# Redesigning an antibody against a Chloroflexota response regulatory domain

The target was a response regulatory domain-containing protein from Chloroflexota, and the sequence used may cover just one of its domains.

Target sequence: MSQPYAIVIEDDPQLSLIYITALQQAGFDAALDVNGDQYMTLLSAAEPDLVILDLHLPYADSGGVFDAIRAAAPKATIVVVTADFVKAKLFEGQADHVLIKPVSTGRLIRIAKAARGLE

The binder was an antibody Fv, with VH and VL each numbered sequentially.

Starting design: VH: QVQLQQPGADLVRPGVSVKLSCKASGYDFTRYSLNWVKQRPGQGLEWIGMIIIRKDDVRLSQKFKDKATLTVDKSSSTAYMQLSSPTSEDSAVYYCARLQLGPGKQTYWGQGTLVTVSA VL: DIVLTQSPASLTVSLGQRATISCRASKSVSEGGSPISEWYQQKPGQPPKLLIYRASNLASGIPARFSGSGSRTDFTLTINPVEADDVATYYCQQIDEFGSTFGGGTKLEIK

The two are predicted to dock like this:
């Protein structure tokens, strides 16, 4: 019916372009929250199928953001992205995917297609 | 194709509550919030409120807290707005709308119901 | 409540000229994060049509002569060049997690 929908929470413009492009190749319509301060408004309007959460958020507690996303979109696939191995360990078993930077676009496309039930 | 279907008109006696309907089709009704908007003849748009359908969570503008009640019937994909104690001030066109905060790069509006409160 | 002050209330321009419509919010940040700003066009007897979403993005099927800019409390809609089909009323909107507000509207006319 409707196109699958993703939210990307990422403050780095180069990384956000990489993630958005990969999601679009997987057939997603993607919304970017570059400052980590619009995701609650986006969640109130529509439930995403997938969320990419970069744990480097200069103005927010990433654990709190994760909990808010899970509460507002309990069926969404949550992909946590980080360069911090310690933080990655904190989200294992909670996030659907935990990826260490740099993230390959191919891997992200496969995750996104799997979230749609394709592959 | 996404459609929001509203009756064209409703004639209402003062003080007798009226329930306006909005039937959604062509999309997953529970994934998107539904909004109600008032427009008096020759005047601007007023946001009445929205319902986050899966959570049954209603947000109303302060002006309409004691005037409007928002409900849904998920099984028929139909949203309702009840106007309590109508007066001539409530004579207006009432739109239901799926507003853009997420996917699709467009919004979907019903054609509106013209409510006329007779003397 | 957020109040959106939209200016001007009416605007008359010549074909081919630039039209600029401004919107200012009474508050810049809600407790739940930054509001999202949008622009709508409405012609008589029709529901509103989305022009610009998230401050600066063109909605589906909207020509590039429409553009949006600004952030936080101040944002603008620009139509350049203005064409005859642009005669309409234009509304700004701000949305946050608790609700929404529309501006008072700007009626665009062509001399």
């Amino acid at each position: 019916m409707s196109q699958p929908y993703a939210i990307v929470i990422e403050d780095d413009p180069q990384l956000s372009l990489i993630y958005i492009t990969a999601l679009q190749q997987a057939g997603f319509d993607a919304a970017l929250d570059v400052n980590g301060d619009q995701y609650m408004t986006l969640l109130s309007a529509a439930e995403p199928d997938l969320v990419i959460l970069d744990l480097h958020l200069p103005y927010a507690d990433s654990g709190g953001v994760f909990d808010a996303i899970r509460a507002a979109a309990p069926k969404a696939t949550i992909v946590v992205v980080t360069a911090d191995f310690v933080k990655a360990k904190l989200f294992e078993g909670q996030a659907d995917h935990v990826l260490i930077k740099p993230v390959s676009t191919g891997r992200l496309i496969r995750i996104a297609k799997a979230a749609r039930g394709l592959e | 194709q996404v459609q929001l279907q509203q009756p064209g008109a409703d004639l209402v006696r003062p003080g007798v509550s009226v329930k306006l309907s909005c039937k959604a089709s062509g999309y997953d009704f529970t994934r998107y919030s539904l909004n109600w908007v008032k427009q008096r003849p020759g005047q601007g748009l007023e946001w009445i409120g929205m319902i986050i359908i899966r959570k049954d969570d209603v947000r109303l503008s302060q002006k309409f807290k004691d005037k409007a009640t928002l409900t849904v019937d998920k099984s028929s994909s139909t949203a309702y707005m009840q106007l309590s104690s109508p007066t001539s001030e409530d004579s207006a066109v009432y739109y239901c709308a799926r507003l853009q905060l997420g996917p699709g790069k467009q919004t979907y509006w019903g054609q509106g119901t013209l409510v006329t409160v007779s003397a | 409540d957020i109040v959106l002050t939209q200016s001007p209330a009416s605007l008359t321009v010549s074909l081919g000229q630039r039209a600029t419509i401004s919107c200012r919010a009474s508050k810049s940040v809600s407790e739940g994060g930054s509001p999202i700003s949008e622009w709508y066009q409405q012609k008589p007897g029709q529901p509103p049509k989305l022009l610009i979403y998230r401050a600066s993005n063109l909605a589906s099927g909207i020509p590039a002569r429409f553009s949006g800019s600004g952030s936080r409390t101040d944002f603008t809609l620009t139509i350049n060049p203005v064409e005859a089909d642009d005669v309409a009323t234009y509304y700004c909107q701000q949305i946050d997690e608790f609700g929404s507000t529309f501006g008072g509207g700007t009626k665009l006319e062509i001399k």

The site centred on the target's helix from M40 to A45. Loops carrying D37, Q38, E47 and D49 flanked it, and strand residues Y5 and D29 to L32 lay alongside.

All structures and binding effects described here were computed, not measured. Each mutant was built on the running best and compared with it. Residues without a VH or VL label belong to the target.

## 1. VH R31M

VH R31, in CDR-H1, formed a salt bridge with D49 and hydrogen bonds to the E47 backbone. Methionine was predicted to destabilize the complex severely, and was dropped. It rested against E47 and kept the bond between backbones, but lost the other bond and the salt bridge. This acidic loop probably needs a positive partner.

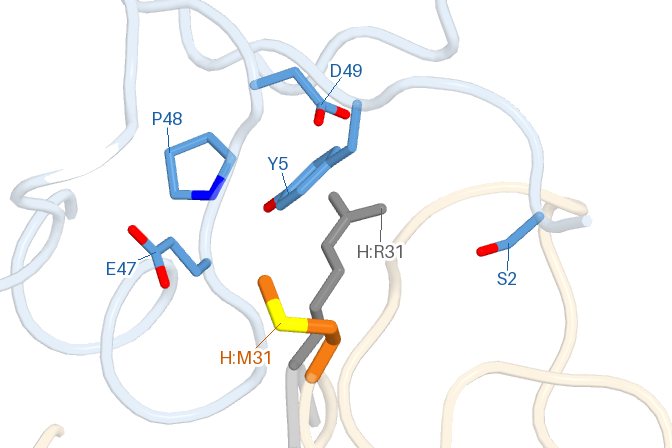
VH R31M near target E47 and D49, with the old side chain gray, the new one orange and target residues blue. In every panel, a dashed line is a polar contact in that particular model; only those that persist from model to model count as bonds in the text.

## 2. VH S33Y

VH S33 sat against A45 and hydrogen-bonded to the backbones of S44 and A45. The swap brought a large predicted destabilization and was discarded. No reliable binding arrangement emerged, possibly because a ring cannot fit so close to the helix.

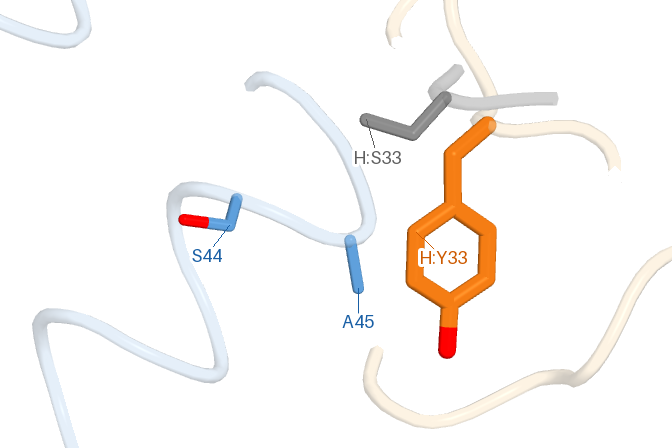
VH S33Y beside target S44 and A45.

## 3. VH Y32N/S33N and VL I95F

VH Y32 lay against A46, VH S33 held the helix end, and VL I95 grazed T41. Together the swaps were predicted to destabilize the complex, so none was kept.

VH N32 had no lasting contact, and VH N33 held A45 but not S44. VL F95 packed against T41 and CDR-L1 gained backbone bonds, while VH R31, VH I52 and VL E97 lost contacts. The interface seems to have shifted, though no single swap can be blamed.

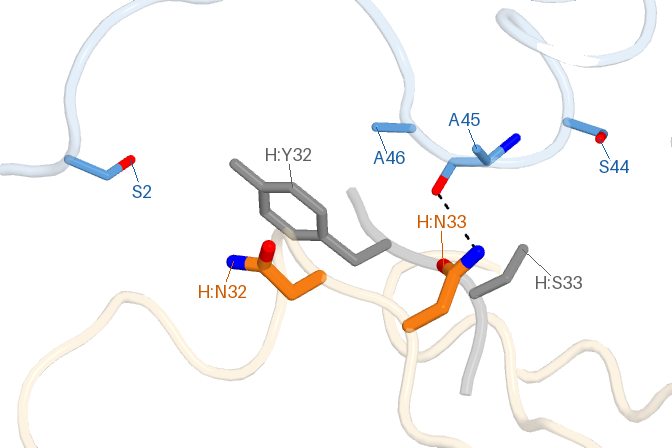
VH Y32N/S33N with target S44, A45 and A46.

## 4. VH G104N and VL S34Y/R54W

The VH G104 backbone bonded to D29, VL S34 bonded to D37, and VL R54 leaned on A31. The modelled complex was strongly destabilized, and the running best stood. With no dependable structure to inspect, crowding by the two new aromatics remained a guess.

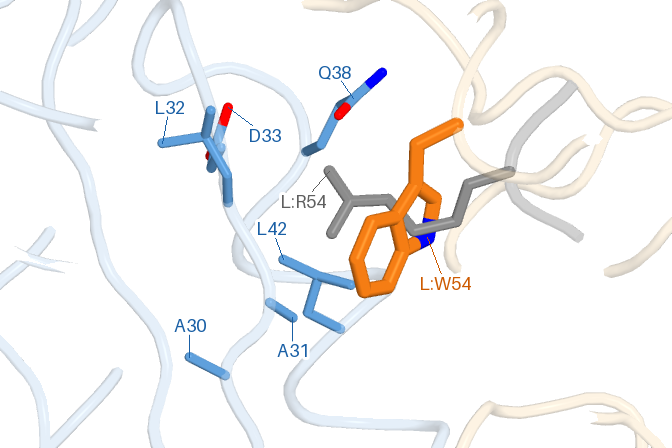
VL R54W near target A31, Q38 and L42.

## 5. VH Y32S

This mutant changed only the tyrosine covering A46. Serine was predicted to destabilize the complex and was rejected. It merely brushed A45 and A46. Like asparagine earlier, it was probably too small and polar to replace the ring's packing.

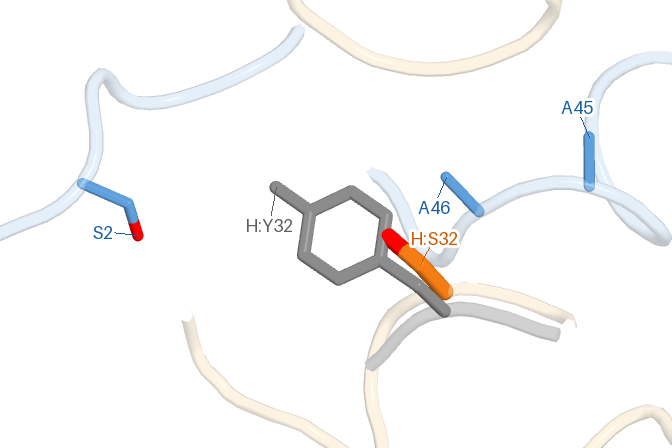
VH Y32S next to target A45 and A46.

## 6. VH K105H

VH K105, in CDR-H3, made only glancing contact with D29. Predicted stability was essentially unchanged, and lysine stayed. Histidine found no regular partner, suggesting that the lysine's charge had contributed little.

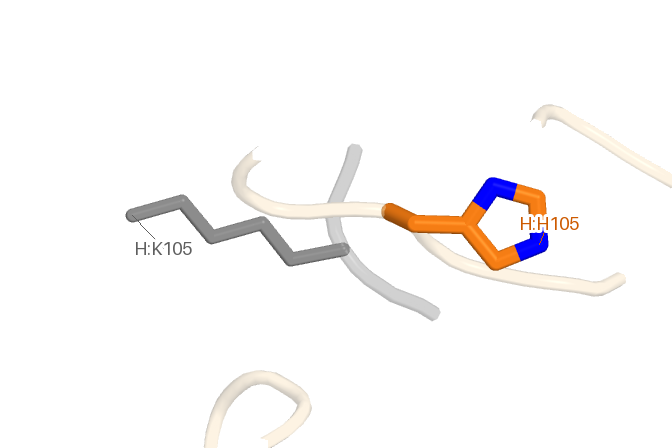
VH K105H, with no target residue near enough to draw.

## 7. VL G33L

VL G33, in CDR-L1, just reached D37. The model predicted that leucine would destabilize the complex, so glycine remained. Leucine did pack against D37, but a bulky, greasy group may have shielded that carboxylate from water without offering a hydrogen bond.

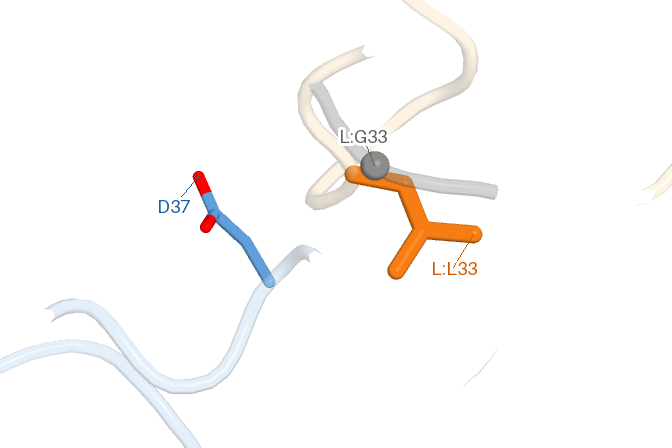
VL G33L beside target D37.

## 8. VL R54Y

VL R54, in CDR-L2, rested on A31. Tyrosine was set aside after it was predicted to destabilize the complex. Its ring packed against L42 instead. That exchange did not explain the loss, although a flexible side chain may suit this spot better than an aromatic one.

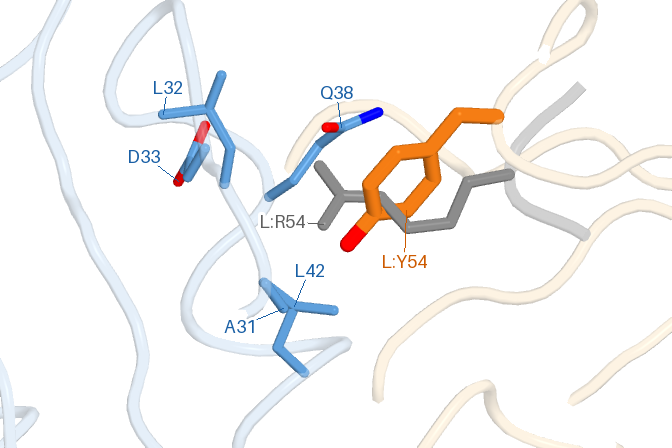
VL R54Y with target A31 and L42.

## 9. VH G104K/K105Q and VL D96L

VH G104 bonded to D29 through its backbone, VH K105 skimmed D29, and VL D96 skimmed T41 and S44. The combination was predicted to stabilize the complex and became the running best.

VH K104 kept the backbone bond and also packed against D29, while VH Q105 added its own backbone bond there. VH L101 now reached L42 and VH P103 reached A30, but VL L96 only grazed T41. A better seated CDR-H3 was a plausible cause, though the swaps were not tested separately.

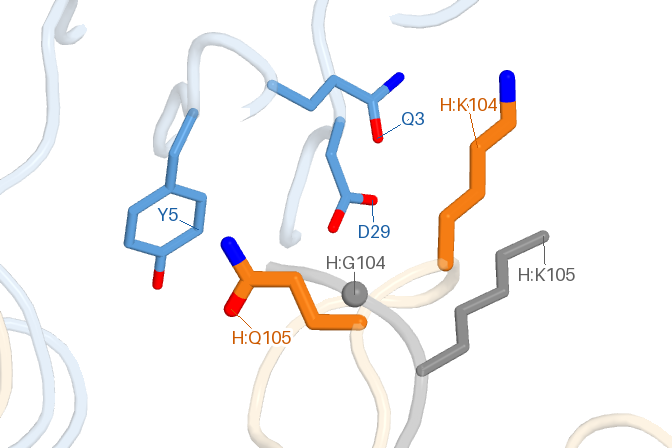
VH G104K/K105Q near target Q3, Y5 and D29.

## 10. VH L101V

VH L101 packed against L42 and A45. Valine left the computed stability about level and was not adopted. It kept A45, traded L42 for Y5 and A46, and bonded to Y5 through its backbone. The gains apparently offset the loss.

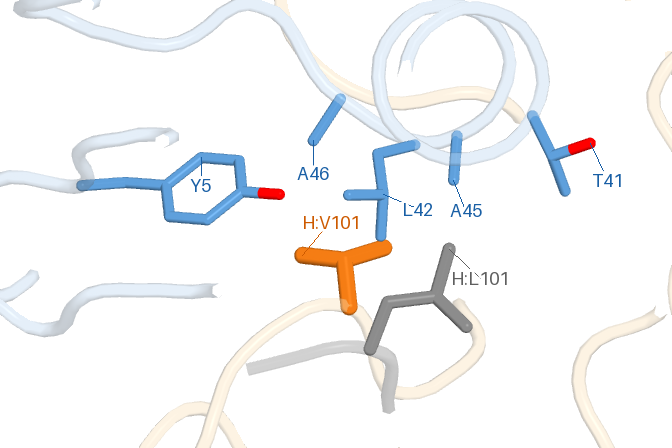
VH L101V among target Y5, L42, A45 and A46.

## 11. VH R54Y

VH R54, in CDR-H2, formed a salt bridge with E47 but also lay near the positively charged K75. Tyrosine was predicted to stabilize the complex and was carried forward.

It packed against A46 and E47 and hydrogen-bonded to the L43 backbone. Elsewhere, VH R31 gained a salt bridge with E47, and VL R54 a bond to Q38. The ring probably helped by combining packing with a hydrogen bond while removing the repulsion from K75.

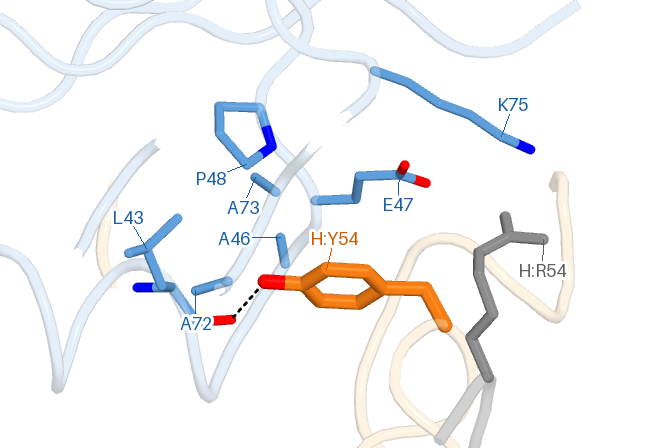
VH R54Y with target L43, A46, E47 and K75.

## 12. VH G102S

VH G102 had faint contact with D29 and A31. With serine, the model predicted a more stable complex, making this the new running best. VH S102 hydrogen-bonded to D29 and packed against A31, and VH L101 regained contact with T41. A small hydroxyl side chain seemed well matched to the gap beside the carboxylate.

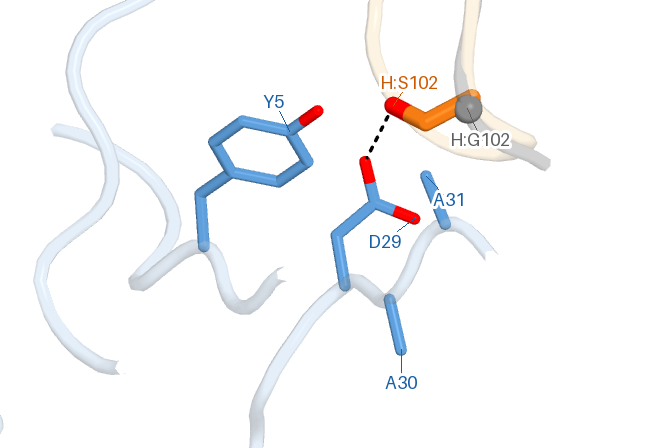
VH G102S beside target D29 and A31.

## 13. VH S33P and VL I36E/E97M

VH S33 bonded to S44 and A45, and VL I36 packed against Q38 and T41. VL E97 lay against M40 and bonded to T41 through its backbone. These swaps were predicted to destabilize the complex sharply, and all were discarded.

No trustworthy arrangement was found. Proline lacks serine's hydroxyl and backbone NH, and glutamate put a charge at a packing position, but their separate effects were unknown.

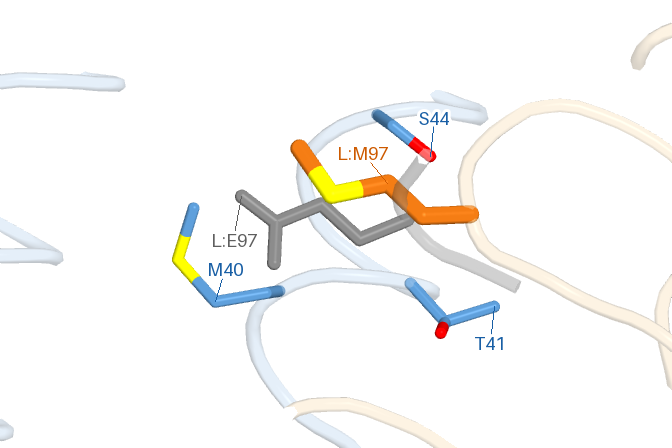
VL E97M near target M40, T41 and S44.

## 14. VH Y54L

VH Y54 covered L43, A46 and E47 and bonded to the L43 backbone. Leucine destabilized the predicted complex, so tyrosine stayed. Only the packing against E47 survived. Since leucine was also uncharged, tyrosine's advantage probably came at least partly from its reach and hydroxyl.

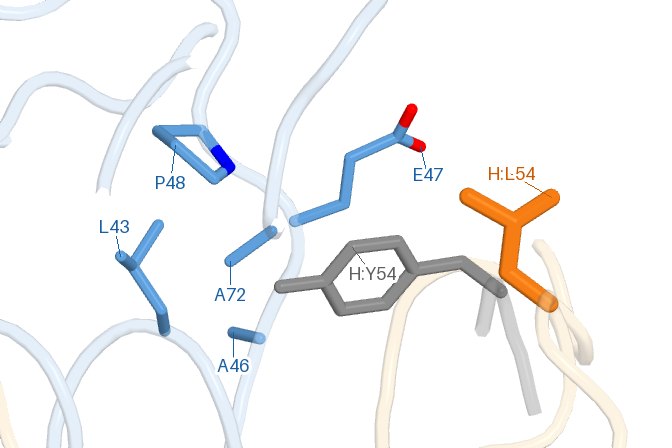
VH Y54L with target L43, A46 and E47.

## 15. VL L96Q

VL L96, in CDR-L3, lightly touched T41 and S44. Glutamine made no appreciable difference to predicted stability, and leucine was retained. The contacts stayed just as faint, suggesting that leucine's hydrophobicity had mattered little in mutant 9.

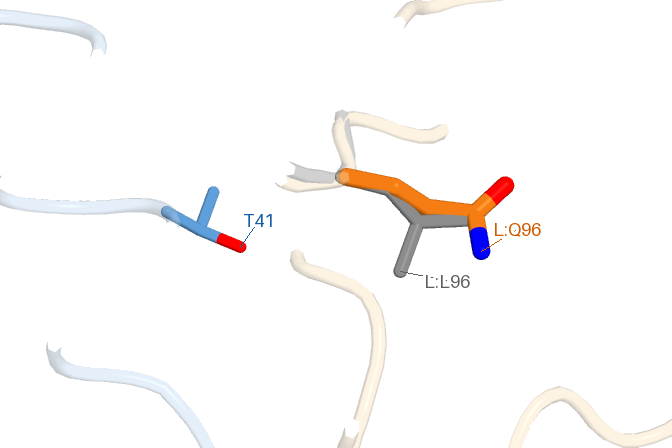
VL L96Q near target T41.

## 16. VH R31K/L34M/K55S

VH R31 engaged E47 and D49, VH L34 had no consistent target contact, and VH K55 packed against A72. The trio was predicted to destabilize the complex and went no further.

VH K31 formed salt bridges with both acids but lost a bond to the E47 backbone. VH M34 stayed out of contact, and VH S55 nearly lost A72. VH Y54 gained bonds to S44 and A45, while VH L101 left T41. The lost contacts may have outweighed the gains, but no swap was isolated.

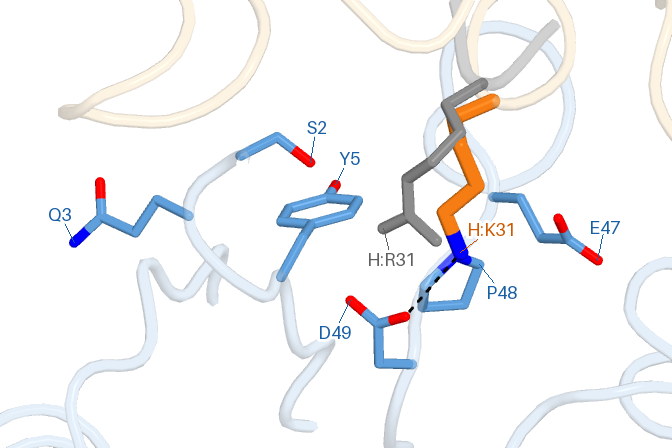
VH R31K with target E47 and D49.

## 17. VL G33S

VL G33 still sat at the fringe of D37. The swap was predicted to be roughly neutral, leaving the running best in place. Serine likewise grazed D37, although neighbouring VL S34 lost a hydrogen bond to it. Given the leucine result, this position seemed to tolerate only modest bulk.

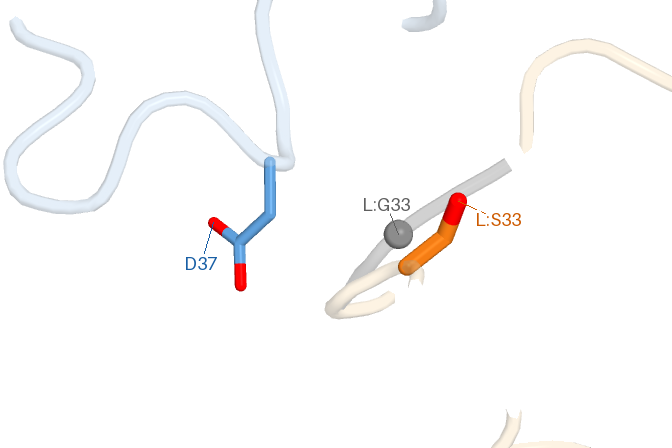
VL G33S beside target D37.

## The final design

Mutant 12 was the overall best, carrying VH R54Y/G102S/G104K/K105Q and VL D96L. Its interface was modelled with confidence, and the complex was predicted to be far more stable than the starting one.

Final design: VH: QVQLQQPGADLVRPGVSVKLSCKASGYDFTRYSLNWVKQRPGQGLEWIGMIIIYKDDVRLSQKFKDKATLTVDKSSSTAYMQLSSPTSEDSAVYYCARLQLSPKQQTYWGQGTLVTVSA VL: DIVLTQSPASLTVSLGQRATISCRASKSVSEGGSPISEWYQQKPGQPPKLLIYRASNLASGIPARFSGSGSRTDFTLTINPVEADDVATYYCQQILEFGSTFGGGTKLEIK

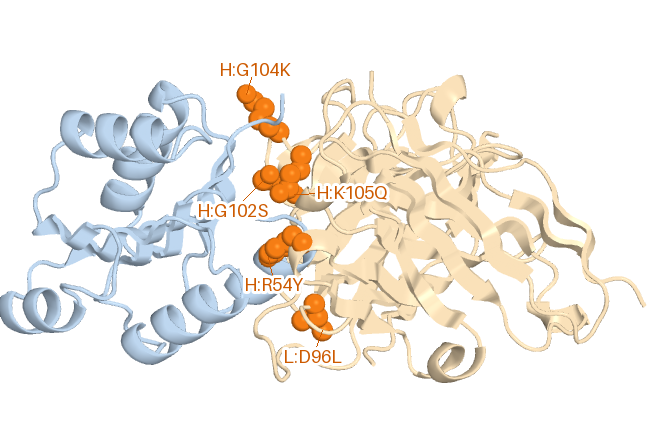
The final complex, with the target pale blue, the binder pale orange and changed side chains as orange spheres.

## What this target wants

At the helix end and acidic loop, the predictions favored arginine at VH 31 for E47 and D49, an aromatic ring at VH 32 over A46, and a small serine at VH 33. At VH 54, they preferred tyrosine, which both packed and bonded to the L43 backbone.

Along the strand, they favored hydrogen bonds to D29 from serine at VH 102 and the backbones of VH K104 and VH Q105. Either leucine or valine served at VH 101. VL S34, VL I36 and VL E97 held the stretch from D37 to T41, though none was varied alone. VL 96 accepted leucine or glutamine.

The predictions argued against removing the charge at VH 31, shrinking VH 32, enlarging VH 33, putting leucine at VH 54 or VL 33, and replacing VL R54 with an aromatic residue.